Researcher: An arginine stands out on one strand of our target, a bacterial thioesterase, between a helix and a patch of hydrophobic side chains.

The target sequence is MEPFEQTIEVTEAHLDELQHVNNVQYLQWVQDIAGAHWQSLIAGKTEAFGLWVVRSHHIEYKRQAKLGDSLRVATHVELTAGFMSERKVRFYLVDSTTLVAQCSTQWCYLDPTTQKLLRIPETIHRLFA

The starting minibinder is MEERTITLKELREIARRHGAERAAESLFSGLFKDDAPVIVTVDREDGTKSLTLEQSEETIEKQLREAAQ

Computed backbone of the complex, before any changes:
């Protein structure tokens, strides 16, 4: 599957006191693009899906981004097994292979009513394939 | 390498103090309570900083352990 991509413009609201993108801000973007990708995969489908919740993030900061930078953000699901999926998100300077940050996120699949883990069904495995 | 455990409320307060208000509200699901523990690991190697955040909510962790058998 081709990576799902978005473009983000760095604004003043994203910056820390050193005029670089706040490290925690990247995690908001990670969760935003994961949600957008999931919604794109389930668009038009009528079945009831569980809820994805984050178990962990691991993020590496390779370069600083600053006011006026445009970032190309790309995501894909790397592995899906049992109750969990691993999602990769990478941030690049736009029109470049220059890596700004990369994140691996472990997501759990669960029933929001019971808060019980759900085994990821084959239909979802095929959506991520 | 530096590791500590804080509450989700504390993590959100830290994000707010650094101007990341939207991140403070969106980190981890609203299903987790304010006192849910988050393990925070900060590492630096060759100028590269990494951050690991892991929720250790007991209900979820118990289910994962039981499923692993």
């Amino acid at each position: 599957m081709e990576p799902f991509e978005q473009t983000i413009e760095v604004t003043e609201a994203h910056l820390d006191e050193l005029q670089h993108v706040n490290n925690v801000q990247y995690l908001q973007w990670v969760q935003d693009i994961a949600g957008a990708h999931w919604q794109s995969l389930i668009a038009g489908k009528t079945e009831a899906f569980g809820l994805w919740v984050v178990r962990s993030h691991h993020i590496e900061y390779k370069r600083q981004a600053k006011l006026g930078d445009s970032l190309r953000v790309a995501t894909h699901v790397e592995l899906t097994a049992g109750f969990m999926s691993e999602r990769k998100v990478r941030f690049y300077l736009v029109d470049s292979t220059t890596l700004v940050a990369q994140c691996s996120t472990q997501w759990c699949y669960l029933d929001p009513t019971t808060q019980k883990l759900l085994r990821i069904p084959e239909t979802i495995h095929r959506l991520f394939a | 390498m530096e590791e500590r455990t804080i509450t989700l409320k504390e993590l959100r307060e830290i994000a707010r103090r650094h101007g990341a208000e939207r991140a403070a509200e969106s980190l981890f699901s609203g299903l987790f309570k304010d006192d849910a523990p988050v393990i925070v690991t900060v590492d630096r190697e060759d100028g590269t900083k990494s951050l690991t955040l892991e929720q250790s909510e007991e209900t979820i962790e118990k289910q994962l352990r039981e499923a692993a058998q």

How do they meet?

Modeller: Every structure and outcome here is computed, with nothing measured. The binder's third strand pairs with the target's strand from Arg55 to Tyr61. Its first two helices and a loop face target Asn22 to Gln31, and its third helix lies near target Phe83 and Leu117. This design is our first baseline.

Researcher: Would a mutant with isoleucine in place of the binder's Glu57 outcompete the baseline?

Modeller: No, plausibly it would lose badly. Glu57, in the third helix, has no steady target contact, yet the mutant has no reliable pose. The contacts don't explain this.

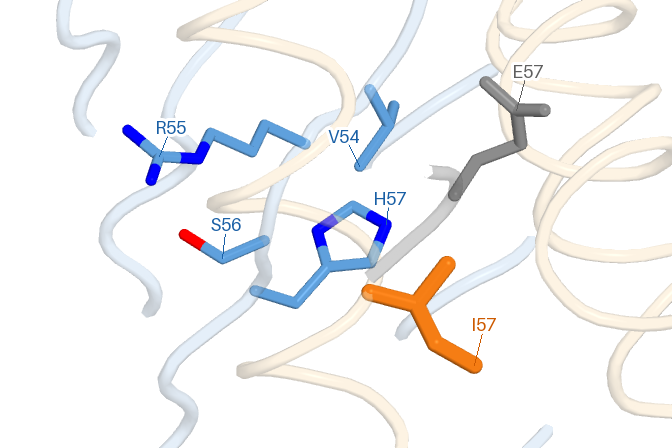
Isoleucine in place of Glu57, overlaid near target Arg55 and Ser56, with the old side chain gray, the new orange and target residues blue. Each close-up shows one of several predicted models, with close polar atoms joined by dashes; the text counts only contacts that most of the models share.

Researcher: Take glutamine in place of both Ala15 and Leu53, glycine in place of Leu27 and isoleucine in place of Leu31. Stronger or weaker?

Modeller: Much weaker, by prediction, with no convincing pose. The binder's Leu27 and Leu53 both rest on the target's Leu27. Stripping that hydrophobic cluster may be responsible, though four swaps share the blame.

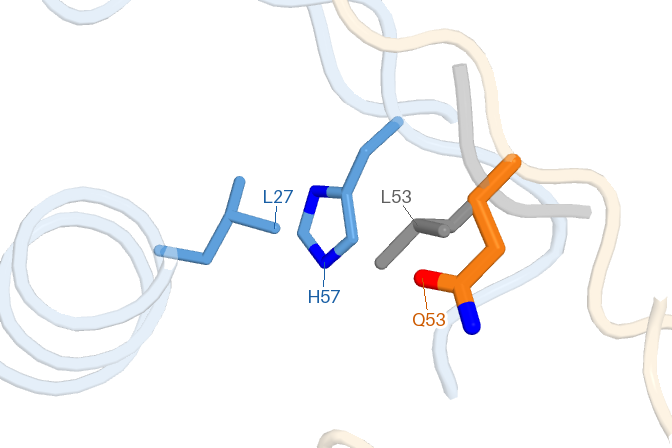
Glutamine in place of Leu53, with target Leu27 and His57.

Researcher: Which way does threonine in place of Ser26 shift affinity?

Modeller: Downward; affinity likely drops. This loop serine has a backbone hydrogen bond with target Gln31, which threonine only brushes. The neighbouring leucine also leaves target Leu27, so the branched side chain may disturb the loop.

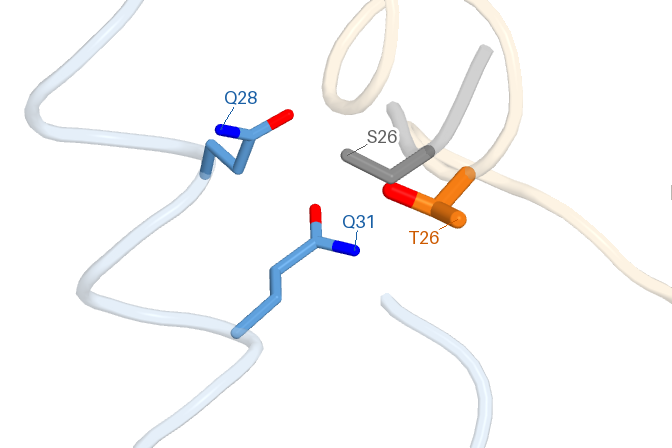
Threonine in place of Ser26, with target Gln28 and Gln31.

Researcher: Evaluate asparagine in place of His18, serine in place of Ala20, glutamine in place of Glu25 and leucine in place of Lys49.

Modeller: It probably underperforms the baseline. Leu49 keeps the strand pairing with target Tyr61, but residue 18 shifts from target Asn22 to Asp16 and Glu17, and backbone bonds to target Gln28 and Gln31 disappear. No single swap can be blamed.

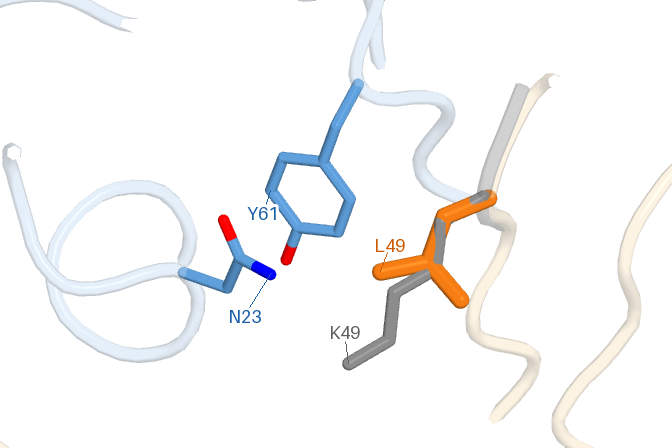
Leucine in place of Lys49, with target Asn23 and Tyr61.

Researcher: Could tyrosine in place of His18 cost the binder some grip?

Modeller: Yes, the predicted grip loosens. Tyrosine still lies against target Asn22, but histidine's backbone hydrogen bond goes, as does the loop's contact with target Leu27. The larger ring may fit these surroundings less well.

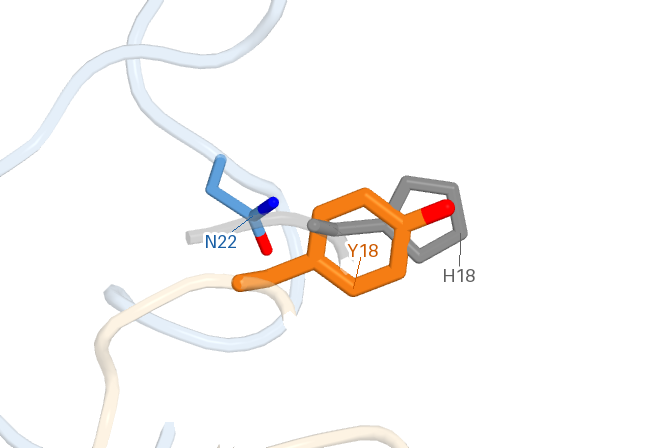
Tyrosine in place of His18, with target Asn22.

Researcher: Would serine in place of Leu53 beat the baseline?

Modeller: No, plausibly it would lose heavily. This strand leucine pairs with target His57 through its backbone and covers target Leu27. Serine yields no trustworthy pose, presumably being too small and polar to provide that cover.

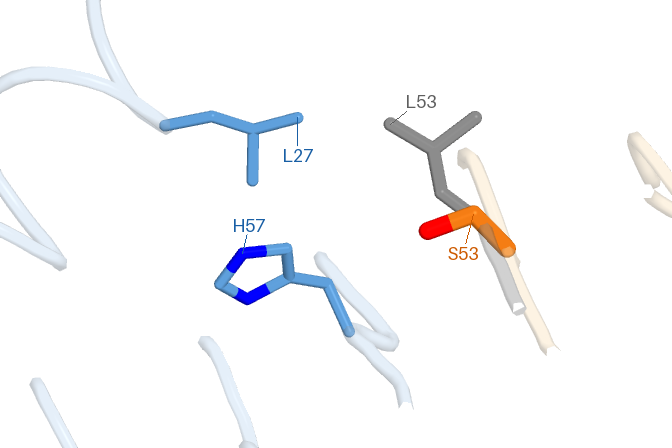
Serine in place of Leu53, with target Leu27 and His57.

Researcher: With lysine in place of Arg22, is the binder stronger or weaker?

Modeller: Weaker, as modelled. Both lean on target Gln28 from the second helix, but contacts with target Leu27, Arg55 and Gln115 are lost elsewhere. Keeping the positive charge apparently isn't enough.

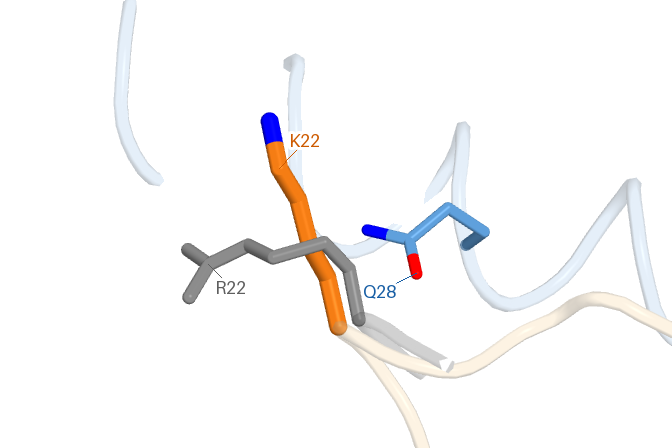
Lysine in place of Arg22, with target Gln28.

Researcher: Predict how alanine in place of Leu64 moves affinity.

Modeller: It likely falls. From the third helix, leucine reaches target Arg55, Met84 and Leu117, whereas alanine merely grazes Gln115. A methyl group probably leaves this largely hydrophobic patch underfilled.

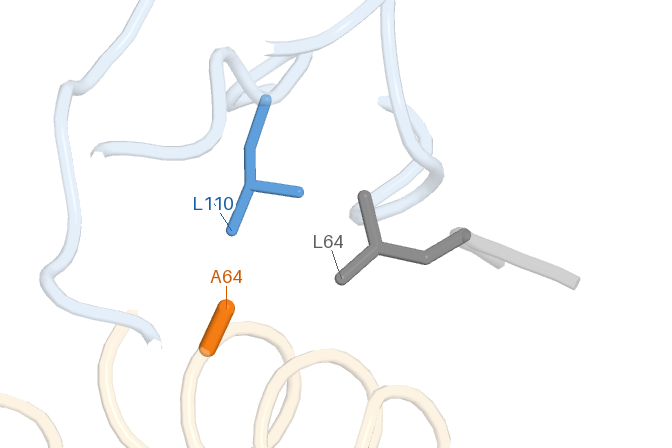
Alanine in place of Leu64, with target Leu110.

Researcher: Assess tyrosine in place of His18, threonine in place of both Ser50 and Ser56, and methionine in place of Gln55.

Modeller: It probably outperforms the baseline, and it becomes the new one. Thr50 sits against target His58 where serine met Glu60, Met55 preserves the backbone pairing with target Arg55, and Thr56 skims that arginine. Binder Ile60 and Leu64 gain contacts with target Arg55 and Leu110 respectively. Tyr18 hurts alone, so the gain presumably comes from the other swaps or the combination.

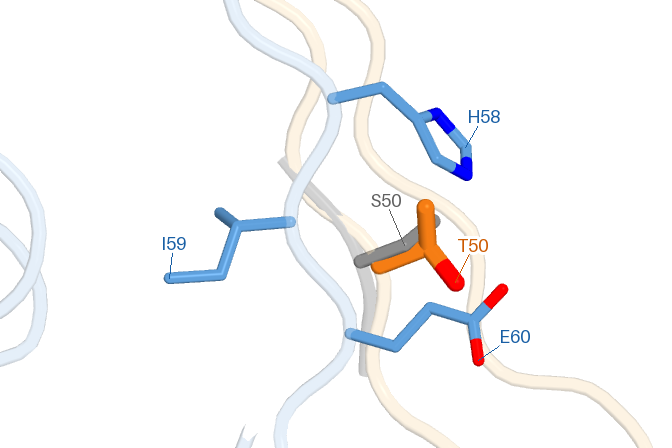
Threonine in place of Ser50, with target His58, Ile59 and Glu60.

Researcher: Might grip suffer with tyrosine in place of Phe32, valine in place of Leu53, asparagine in place of Ile60 and leucine in place of Ala67?

Modeller: Yes, it is predicted to loosen sharply. Val53 still pairs with target His57, but Asn60 keeps only target Arg55, losing isoleucine's contacts with Cys108 and Leu117. Reduced hydrophobic packing is a plausible cause, though no swap is isolated.

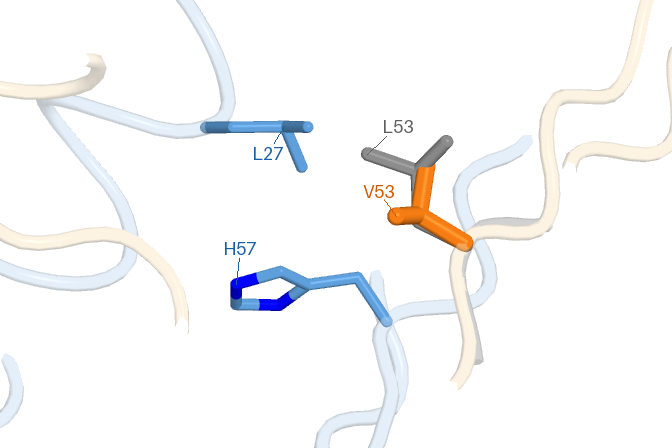
Valine in place of Leu53, with target Leu27 and His57.

Researcher: Would arginine in place of Glu66 outcompete the baseline?

Modeller: Plausibly not; they look evenly matched, so the baseline stays. Arginine reaches target Leu117 where glutamate has no lasting partner, but this peripheral contact seems to add little.

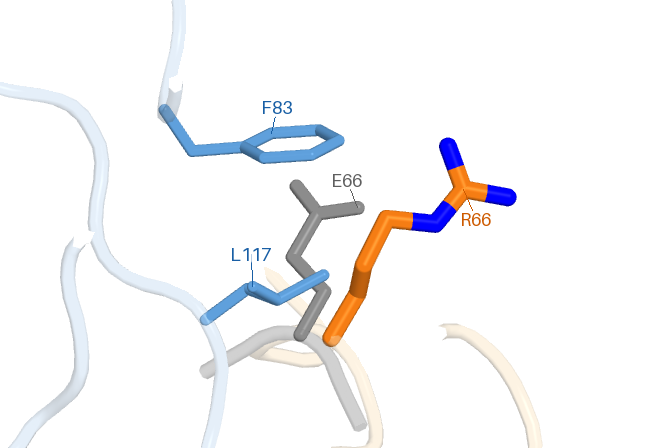
Arginine in place of Glu66, with target Phe83 and Leu117.

Researcher: Consider serine in place of Leu31, asparagine in place of Glu54, and aspartate in place of both Glu57 and Arg65. Stronger or weaker?

Modeller: Weaker, in the prediction. Asp57 gains a salt bridge to target Arg55, but the loop's Ser31 hardly reaches target Gln115, where leucine nestles, and Asp65 loses target Lys116. The new ion pair apparently cannot offset the other changes.

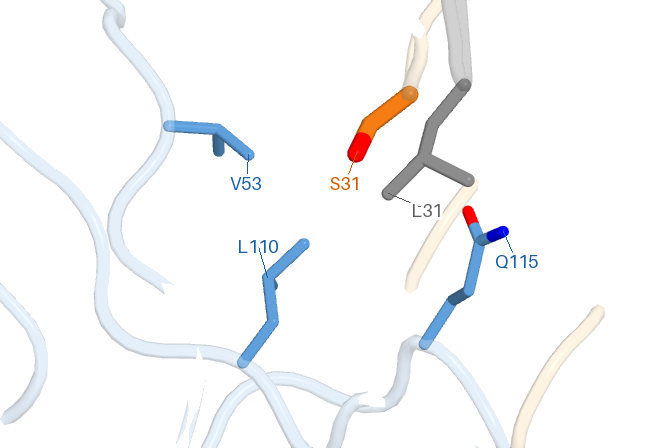
Serine in place of Leu31, with target Val53, Leu110 and Gln115.

Researcher: Where does affinity go with leucine in place of both Thr50 and Arg65, asparagine in place of Glu54 and histidine in place of Leu64?

Modeller: Likely downward. His64 hydrogen-bonds to the backbone of target Leu117 but gives up Leu110, while Leu50 trades target His58 for Glu60. A polar ring may suit the hydrophobic patch poorly, although the other swaps could contribute.

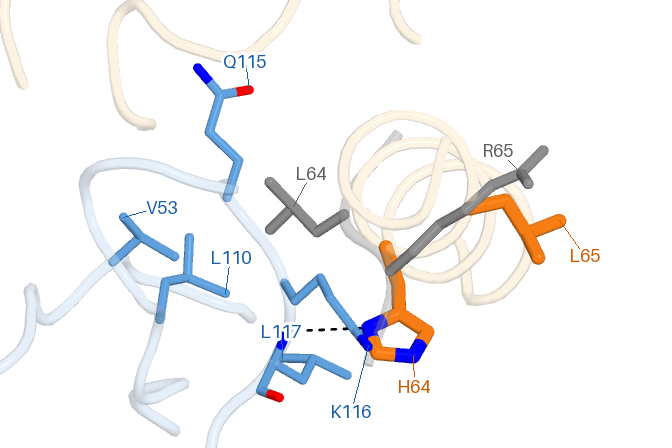
Histidine in place of Leu64 and leucine in place of Arg65, near target Leu110, Lys116 and Leu117.

Researcher: How does aspartate in place of Arg65 compare by itself?

Modeller: It probably matches the baseline, which we keep. The contact with target Lys116 vanishes at no evident cost, suggesting that the last two mutants suffer from their other swaps.

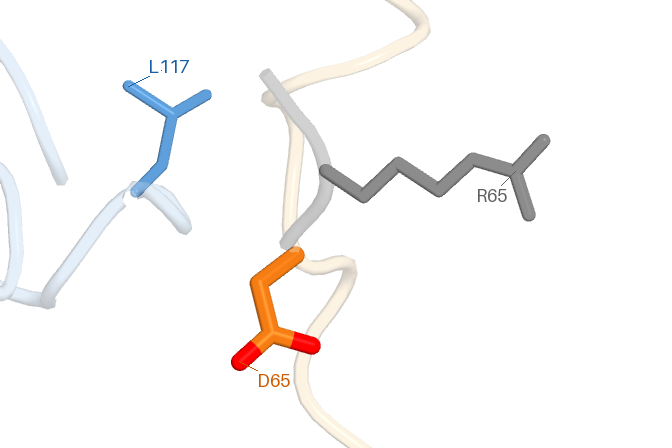
Aspartate in place of Arg65, with target Leu117.

Researcher: Could grip slip with valine in place of Leu31, glutamine in place of Glu54, arginine in place of Met55 and alanine in place of Glu66?

Modeller: Yes, the modelled grip loosens greatly. The swapped residues keep their partners, but binder Ile60 leaves target Arg55 and Leu64 leaves target Leu110. Adding a positive charge and removing a negative one beside the target's arginine may be unfavorable, though that remains a guess.

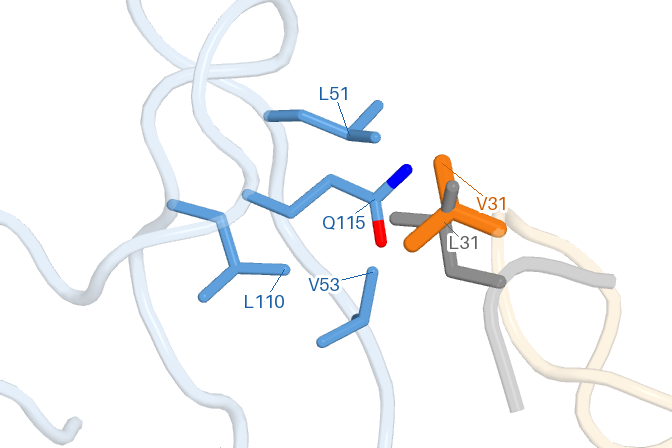
Valine in place of Leu31, with target Val53, Leu110 and Gln115.

Researcher: Would isoleucine in place of Glu57 outcompete the present baseline?

Modeller: Yes, plausibly it would, and it becomes the baseline. Glutamate only brushes target Arg55, while isoleucine settles against both Arg55 and Phe83, probably matching the arginine's hydrocarbon stem and the aromatic ring. The same swap fares very badly in the starting design, so its value seems to depend on the swaps adopted since, perhaps neighbouring Met55 and Thr56.

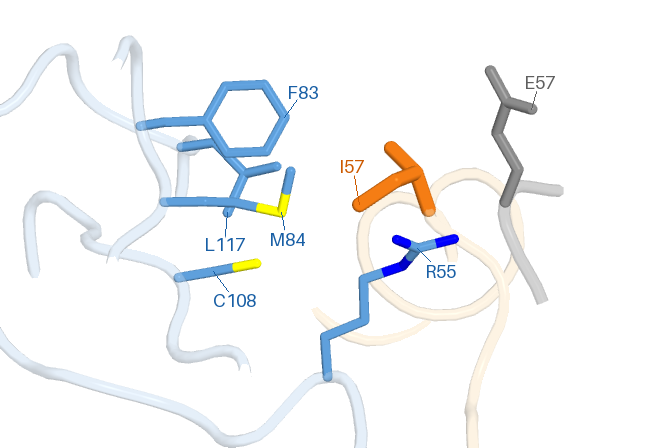
Isoleucine in place of Glu57, with target Arg55, Phe83 and Met84.

Researcher: Stronger or weaker with arginine in place of Ala15, tyrosine in place of Glu21, glutamine in place of Arg22 and threonine in place of Ala23?

Modeller: Far weaker, by prediction, with no dependable pose. In the baseline, Arg22 and Ala23 make backbone bonds with target Gln28, and Arg22 forms a salt bridge with target Asp32. Losing that charge or crowding the helices could each contribute.

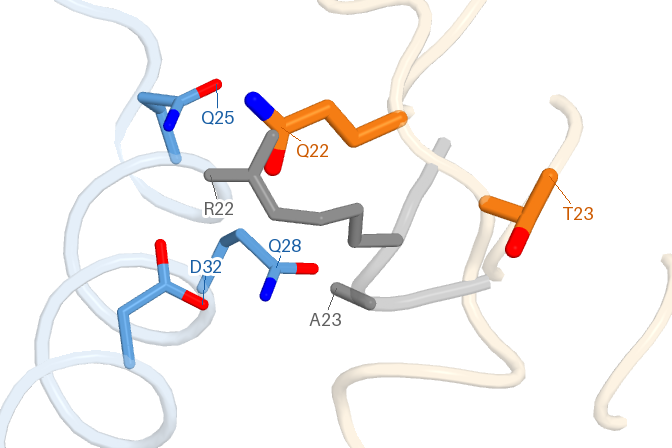
Glutamine in place of Arg22 and threonine in place of Ala23, with target Gln28 and Asp32.

Researcher: Which direction does asparagine in place of Leu53 push affinity?

Modeller: Steeply downward, most likely, and no credible pose emerges. Asparagine approaches leucine's size but is polar, which suggests that covering target Leu27 takes hydrophobic character.

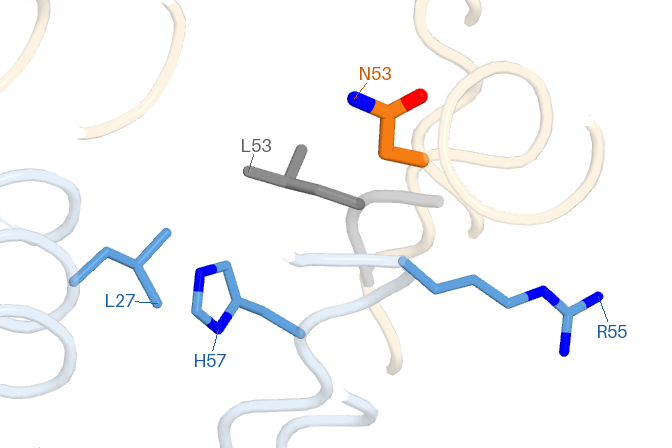
Asparagine in place of Leu53, overlaid near target Leu27 and His57.

Researcher: Which design comes out best overall?

Modeller: The one carrying Tyr18, Thr50, Met55, Thr56 and Ile57. It is predicted to bind far better than the start, with a confidently modelled interface.

Its sequence is MEERTITLKELREIARRYGAERAAESLFSGLFKDDAPVIVTVDREDGTKTLTLEMTIETIEKQLREAAQ

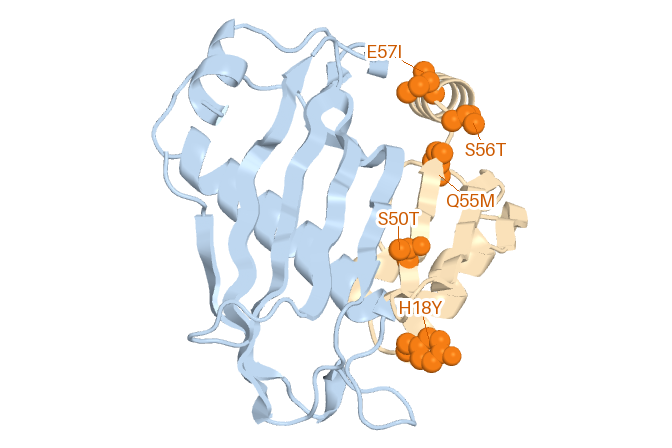
The final complex, with the target pale blue, the binder pale orange and side chains that differ from the start as orange spheres.

Researcher: What does this target want from a binder?

Modeller: The predictions favor a strand whose residues 49, 51, 53 and 55 pair with target Tyr61, Ile59, His57 and Arg55, with leucine at 53 covering target Leu27. They favor a hydrophobic face on the third helix: Leu64 against target Leu110 and Leu117, Ile60 against target Arg55, and Ile57 against target Phe83, though only alongside the other adopted swaps. The binder's Arg22 is best kept by target Gln28 and Asp32, and its Ser26 by target Gln31. Binder positions 65 and 66 appear to tolerate charge reversal. The predictions argue against polar residues at 53, shrinking Leu64, and giving up hydrophobic packing for an extra polar bond.